# Nanobody swaps against a bacterial YbjN domain-containing protein

The target is a bacterial YbjN domain-containing protein.

Target sequence: MTISAKAFCLLAGLLFGLPAQAWEIGEFRNGMSRSEVQQALKTWNFDQTMPVGNDGLFAYDLPGNPTGRRFLFTFCNDKLVAFDQEIEPDFRHFVTIASNYSNLYGNPLKVIPYTSVVASGEKNLLAMFWRKGSDYLGLKYVLYANSEQLSMTVQVGNNCWQAPR

Starting nanobody, numbered sequentially along its chain: QVQLVESGGGLVQAGDSLRLSCAASGRNFYLDDMGWFRQAPGKERERVASIEWFNGKTDYADSVKGRFTISRDNAKRTLYLQMNTLKPEDTAVYYCAADVFPEGLYWGQGTQVTVSS

Backbone model:
Amino acid sequence: MTISAKAFCLLAGLLFGLPAQAWEIGEFRNGMSRSEVQQALKTWNFDQTMPVGNDGLFAYDLPGNPTGRRFLFTFCNDKLVAFDQEIEPDFRHFVTIASNYSNLYGNPLKVIPYTSVVASGEKNLLAMFWRKGSDYLGLKYVLYANSEQLSMTVQVGNNCWQAPR
Amino acid sequence: QVQLVESGGGLVQAGDSLRLSCAASGRNFYLDDMGWFRQAPGKERERVASIEWFNGKTDYADSVKGRFTISRDNAKRTLYLQMNTLKPEDTAVYYCAADVFPEGLYWGQGTQVTVSS
């Protein structure tokens, strides 16, 4: 008695379940090649794009552009594995986003306070990470001596670096 | 692992210019806060110049403002320090540093700059 290849594929799918969908933000999704990301960026009309070594791509608006966007794309073996975006740094934004992520995804997987002394002086930050299926969602607020930054990240586990656990 | 290698140091006369380079490797070069420090003989290491993550904002120690310029070439993964109008008090070992969250500070080996009067 032989089981058809079609019946076997259906049983394999049912037995293993479908994998959780990896991260997707607008047109950008896990697994895109660099050239696919560059093509998608054409419709966004960023003021500038530039490579970051062989493994990154930075897209940003210049000062005076009201959209004020800054996106960083990071690749592992020519596959998009992480997306970072700068957000207007405001503690209310930080708390609101962290609360929304906690409501959607449960308690943070990890909360990392971090202090350092860089050439401009003290650097103090708090990073929070959540797990959503195979993805890691991150939120990082950084206080420098005379400035601040807020950024969001989404990333998937990969062979180029170790994601937060 | 982040690796930082400085070059461009040497012996120069007061008033001369010199450009230091720091070649960096690692995933998050653009995301890493980078800067230059220096240590003169018998003195503590002091901050010289910095460039912040994402925004590219620069800052300088008062003793070098107007004379030194930090810059970054992301495509080459290289940090620069242009030092103009050098003075004998600028004599030091110059170190490139990167703050790699969450690992901490990484330092280069240093490059000697000697300014004779």
């Amino acid at each position: 008695m032989t089981i058809s290849a079609k019946a076997f594929c259906l049983l394999a799918g049912l037995l293993f379940g479908l994998p959780a969908q990896a991260w997707e933000i607008g047109e950008f999704r896990n697994g895109m090649s660099r050239s696919e990301v560059q093509q998608a960026l054409k419709t966004w009309n960023f003021d500038q794009t530039m490579p970051v070594g062989n493994d990154g791509l930075f897209a940003y608006d210049l000062p005076g552009n009201p959209t004020g966007r800054r996106f960083l794309f990071t690749f592992c073996n020519d596959k998009l594995v992480a997306f970072d975006q700068e957000i207007e740094p405001d503690f209310r934004h930080f708390v609101t986003i962290a609360s929304n992520y906690s409501n959607l995804y449960g308690n943070p997987l990890k909360v990392i306070p971090y202090t350092s002394v860089v050439a401009s002086g003290e650097k103090n930050l708090l990073a929070m990470f959540w797990r959503k299926g195979s993805d890691y969602l991150g939120l990082k607020y950084v206080l420098y001596a005379n400035s601040e930054q807020l950024s969001m990240t989404v990333q998937v586990g990969n062979n180029c670096w170790q994601a937060p656990r | 692992q982040v690796q930082l290698v400085e070059s461009g140091g040497g012996l120069v006369q007061a008033g001369d210019s010199l450009r230091l380079s720091c070649a960096a490797s690692g995933r998050n070069f653009y995301l890493d806060d980078m800067g230059w420090f220096r240590q003169a003989p018998g003195k503590e290491r002091e901050r010289v110049a910095s460039i912040e993550w994402f925004n590219g904002k620069t800052d300088y120690a008062d003793s070098v403002k107007g004379r030194f310029t930090i810059s970054r070439d992301n495509a080459k993964r290289t940090l620069y320090l242009q030092m103009n109008t050098l003075k004998p008090e600028d004599t030091a070992v110059y170190y490139c540093a990167a703050d790699v969250f969450p690992e901490g500070l990484y330092w280069g080996q240093g490059t000697q700059v000697t300014v004779s009067s």

All structures and binding effects here are computed, not measured.

## CDR loops against the target's strands

Mutant 1 swaps binder K to S at position 57 and F to L at position 101. Compared with the starting design, it is predicted to reduce affinity sharply. In CDR3, F101 rests against target I112, Y114, L125, A127, F129 and K140, while K57 in CDR2 only grazes the target. Leucine may be too small for that largely hydrophobic patch, but the mutant cannot be placed reliably, so its contacts are unknown. The start remains the running best.

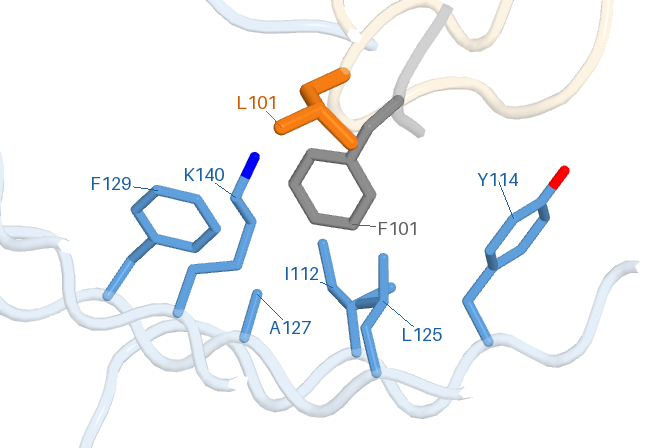
F to L at position 101, with the old side chain gray, the new one orange, and target I112, Y114, L125 and F129 blue. Here and below, any dashes link polar atoms that lie close in one sampled model; the description keeps to bonds found in a majority of the models.

Mutant 2 swaps F to K at position 29 and E to P at position 52. Its predicted status: affinity improved over the running best. In CDR1, F29 has no stable partner, whereas K29 lies against target T74 and W161, forms a salt bridge with D84 and hydrogen-bonds to T153. Binder P52 gives up glutamate's contacts with target Y144 and S147. The new charge pairing plausibly helps, though neither swap is tested alone. Both carry forward.

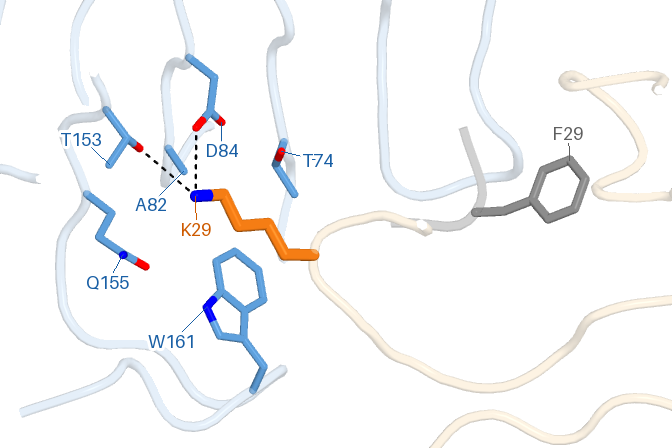
F to K at position 29 near target T74, D84, T153 and W161, with the old binder overlaid on the new pose.

Mutant 3 swaps F to Y at position 54 and L to R at position 105. The computed binding call is a large loss. In CDR2, Y54 keeps target F58, R70 and E86 as partners but loses L72 and Q149. In CDR3, R105 replaces glancing contacts with hydrogen bonds to target Y114 and V117. Meanwhile, binder F37 and S50 lose contacts with the target's V118–S120 loop, which may outweigh the new bonds. Neither swap is kept.

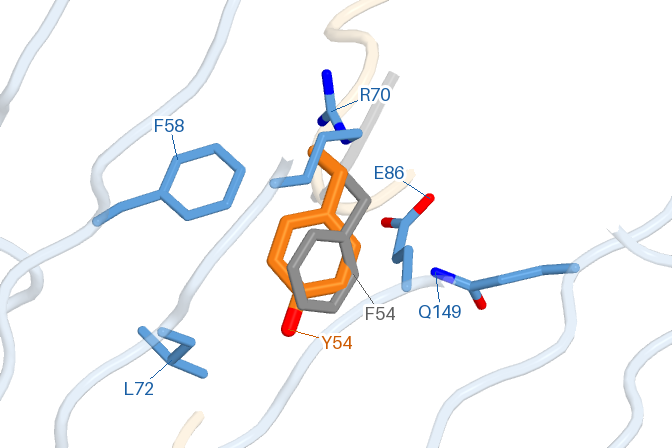
F to Y at position 54 beside target F58, R70, L72, E86 and Q149.

Mutant 4 swaps D to N at position 59 and F to W at position 101. Compared with the running best, it is predicted to roughly preserve affinity. Binder W101 meets the same target residues as phenylalanine, suggesting the patch accepts a larger hydrophobic ring. In CDR2, N59 eases away from target S120. The running best stays unchanged.

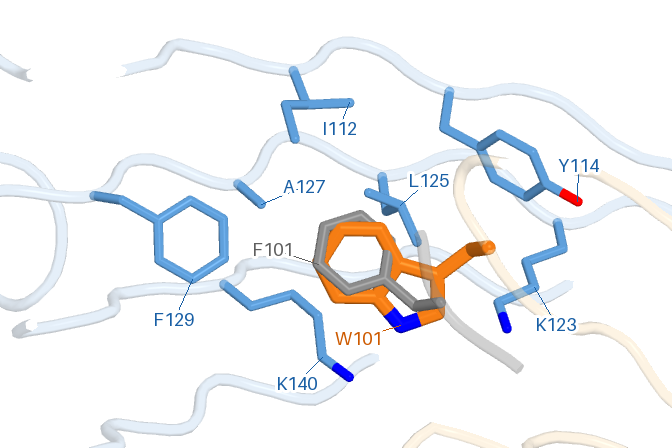
F to W at position 101 among target I112, Y114, L125 and F129.

Mutant 5 swaps W to F at position 53, F to M at position 101 and P to M at position 102. Its modelled status: affinity greatly diminished versus the running best. Beforehand, binder W53 covers target V52, F58 and L72, F101 fills its patch, and P102 skims target I112 and Y114. Shrinking one aromatic and removing another may weaken both hydrophobic anchors, but no dependable bound structure emerges to check this. All are dropped.

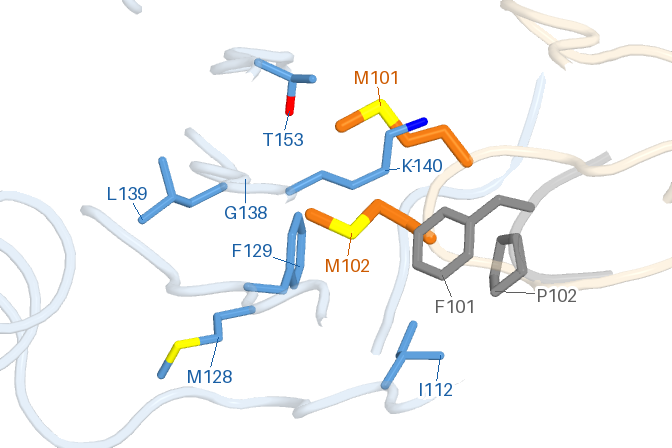
F to M at position 101 and P to M at position 102, with target I112, F129 and K140.

## CDR2, CDR1 and the target loop around A119

Mutant 6 swaps S to G at position 50 and F to R at position 54. The predicted binding call is a gain. Binder S50 touches target A119 and S120 and hydrogen-bonds to the latter's backbone; G50 instead bonds backbone to backbone with A119, perhaps because glycine allows a closer approach. Binder R54 retains target F58, R70 and E86, whose acidic group may suit arginine, although no salt bridge appears. Some salt bridges elsewhere vanish, so the contacts explain the gain only partly. Both swaps carry forward.

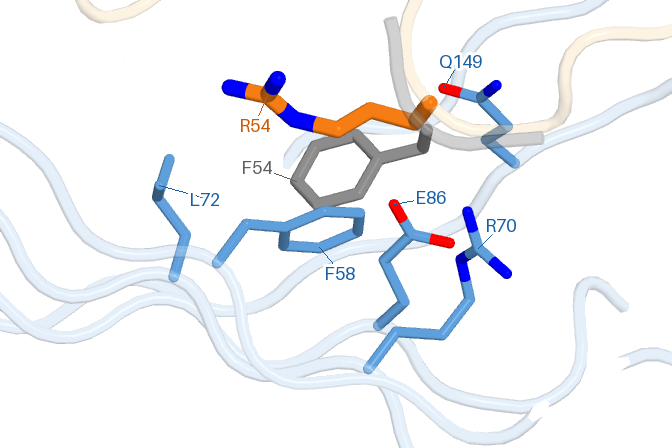
F to R at position 54 near target F58, R70 and E86.

Mutant 7 swaps R to Y at position 27 and P to L at position 52. Compared with the running best, it is predicted to enhance affinity. Binder position 27 moves from target C160 and W161 to G53. Binder L52 touches target S120 and Y144, as proline does by this stage, and may fill that space better. Binder K29 also recovers the salt bridge to target D84 lost in mutant 6. Both swaps are kept.

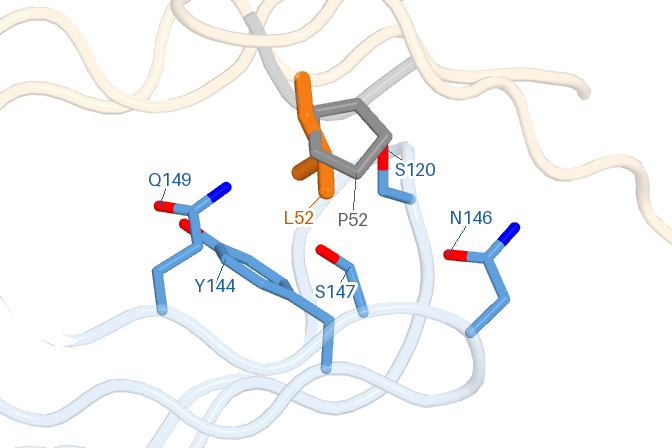
P to L at position 52 beside target S120 and Y144.

Mutant 8 swaps D to T at position 33 and G to M at position 35, both in CDR1. Its computed status: affinity sharply diminished versus the running best. Binder D33 hydrogen-bonds to the backbone of target A119 and S120 and to the S120 side chain. Binder T33 still touches this loop but makes none of those bonds, while M35 adds contact with target V118. Nonpolar contact seems a poor substitute for the carboxylate's bonds. Neither swap stays.

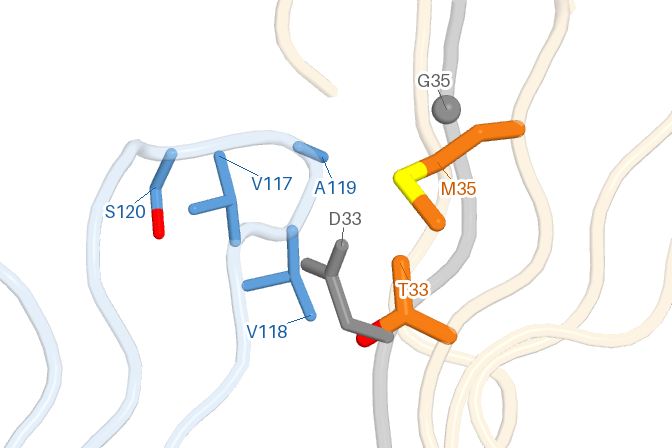
D to T at position 33 and G to M at position 35 along target V117–S120.

Mutant 9 swaps K to F at position 29 and D to N at position 33. The modelled binding call is a loss. Binder F29 still lies against target T74, A82 and W161, but cannot reproduce lysine's salt bridge to D84 or hydrogen bonds to T153 and Q155. Binder N33 keeps only target V118, losing the loop bonds despite resembling aspartate in shape. Either polar loss could be responsible, and both swaps are discarded.

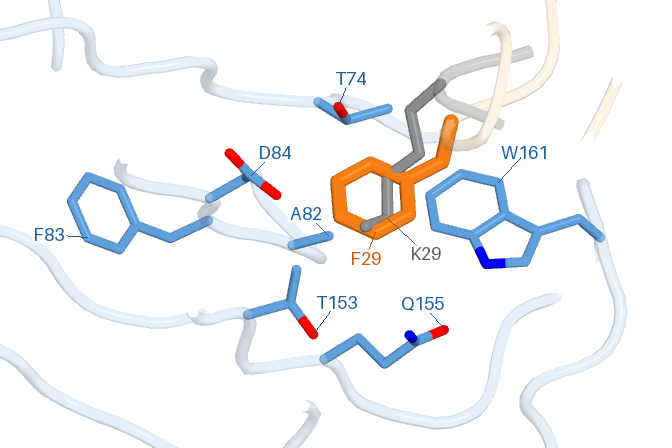
K to F at position 29 among target T74, A82, D84, T153 and W161.

Mutant 10 swaps G to E at position 35 and D to E at position 59. Against the running best, it is predicted to reduce affinity greatly. Where glycine just brushes target A119, binder E35 presses on V118 and A119 and bonds to the A119 backbone. Binder E59 reaches target A119 as well as S120. However, the binder shifts and some CDR1 contacts break, suggesting that the longer side chains crowd the loop. The running best stands.

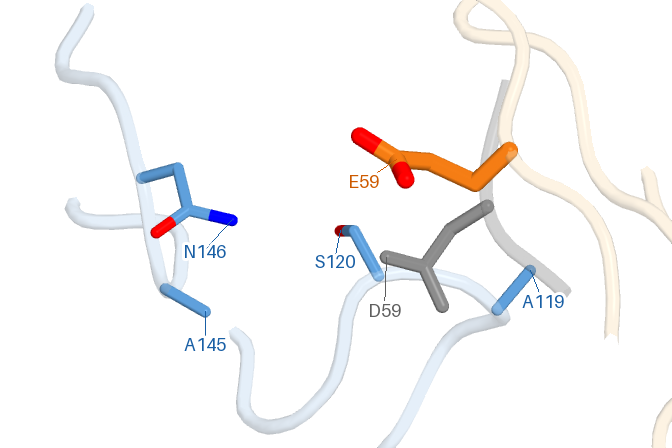
D to E at position 59 near target A119, S120, A145 and N146.

Mutant 11 swaps D to A at position 33, G to Y at position 50 and L to I at position 52. Its predicted status: affinity diminished versus the running best. Each old residue engages the target's V118–S120 loop, whereas the replacements meet only target Y144, alanine faintly. Releasing the loop is the likely cost, though no single swap can be blamed. None is kept.

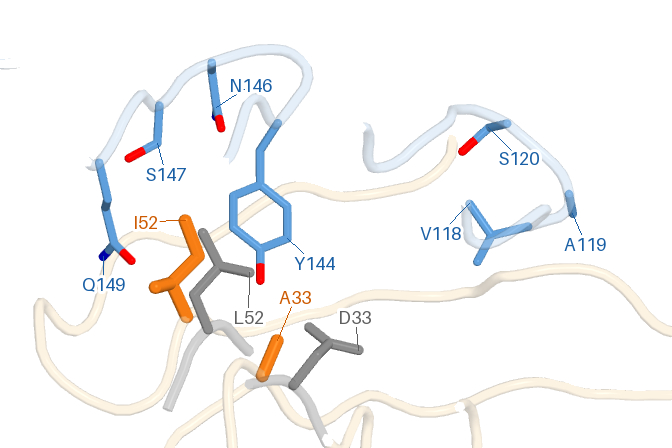
L to I at position 52 and D to A at position 33, with target V118, A119, S120 and Y144.

## CDR contacts near the target's charged residues

Mutant 12 swaps K to S at position 29, D to E at position 99 and P to E at position 102. The computed binding call is a gain. Binder S29 surrenders the salt bridge to target D84, but hydrogen-bonds to T74, touches L72 and bonds through its backbone to D55. Binder E99 loses a hydrogen bond to target Y114 while preserving the salt bridge to K123. Binder position 102 leaves target P164 to pair with K110 and rest on I112. An acidic CDR3 plausibly complements these target lysines. All three swaps carry forward.

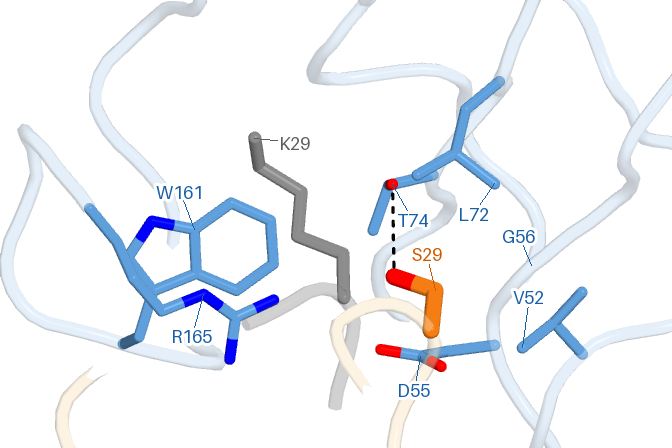
K to S at position 29 near target D55, L72, T74 and W161.

Mutant 13 swaps S to Y at position 29 and N to Y at position 55. Compared with the running best, it is expected to reduce affinity. Binder Y29 leans on target T74 and W161 without serine's hydrogen bonds. In CDR2, Y55 trades a hydrogen bond to target S147 for one to E86, also touching R70 and Q149. As with phenylalanine, a ring at position 29 may cost more in polar bonds than it returns in packing. Both swaps are dropped.

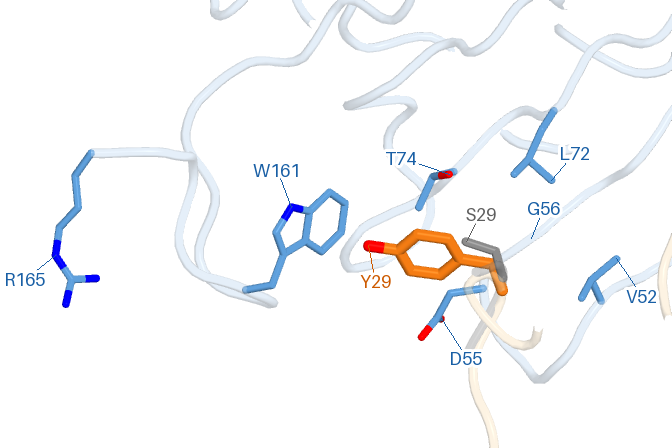
S to Y at position 29 beside target D55, L72, T74 and W161.

Mutant 14 swaps D to N at position 59 and F to Y at position 101. Its modelled status: affinity greatly diminished versus the running best. Binder N59 still touches target S120, but the binder shifts, and Y101 leaves target L125, A127 and K140 for F58, R70 and a hydrogen bond to D84. Since N59 is tolerated in mutant 4, albeit in another background, the likelier cause is a hydroxyl ill suited to the hydrophobic patch. Neither swap is retained.

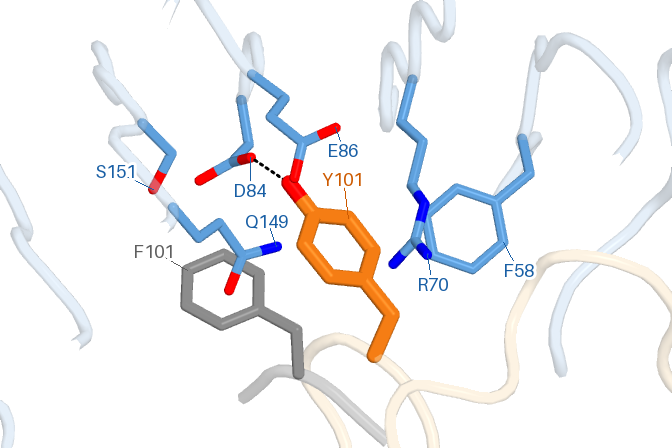
F to Y at position 101 with target F58, R70 and D84, the old binder overlaid on the new pose.

Mutant 15 swaps R to D at position 54 and D to Y at position 59. The predicted binding call is a large loss. Binder R54 contacts target F58 and R70 and sits near the like-charged K140, while binder D59 touches target S120. Aspartate at position 54 might lose that packing and repel target E86, but the mutant's placement is too uncertain to tell. Both swaps are discarded.

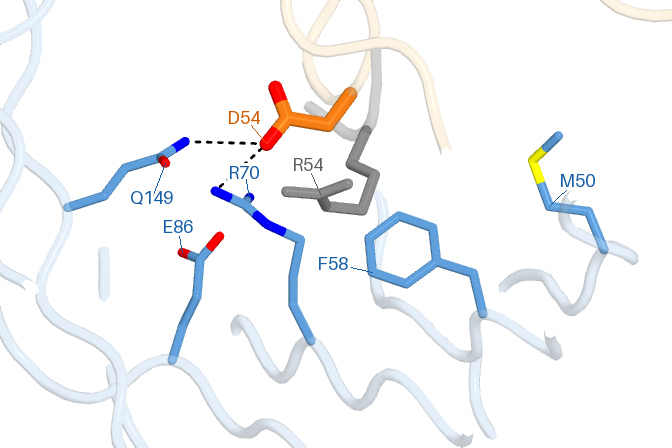
R to D at position 54 with target M50, F58, R70 and E86.

## The whole interface

Mutant 12 is the overall best, predicted to bind far better than the start, with a confidently modelled interface. Its accumulated changes are Y27, S29, G50, L52, R54, E99 and E102.

Final sequence: QVQLVESGGGLVQAGDSLRLSCAASGYNSYLDDMGWFRQAPGKERERVAGILWRNGKTDYADSVKGRFTISRDNAKRTLYLQMNTLKPEDTAVYYCAAEVFEEGLYWGQGTQVTVSS

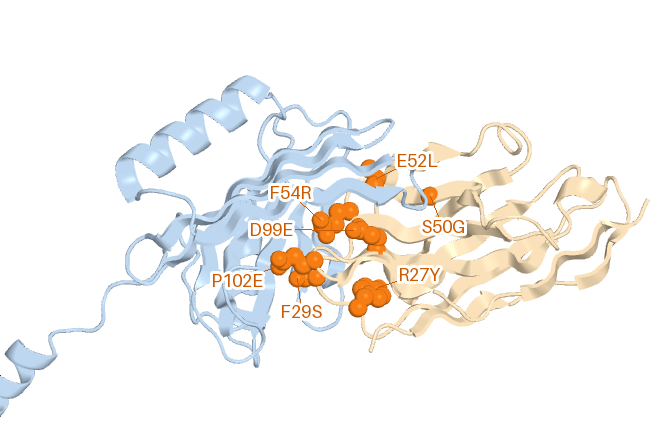
The final complex, with the target pale blue, the binder pale orange and side chains that differ from the start as orange spheres.

The predictions favor a close hold on the target's V118–S120 loop, through hydrogen bonds from binder D33, R47 and the G50 backbone, with hydrophobic F37 and L52 alongside. In CDR3, they favor phenylalanine or tryptophan at position 101 for the patch around target L125 and A127, flanked by acidic residues at 99 and 102 facing target K123 and K110. Binder position 29 does best with a polar, nonaromatic side chain such as serine or lysine, and position 54 accommodates arginine against target F58.

Because the swaps come in groups, each preference is an inference. On that footing, the predictions favor avoiding replacement of binder D33, bulk at 35 or 50, aromatic rings at 29, aspartate or tyrosine at 54, and leucine, methionine or tyrosine at 101.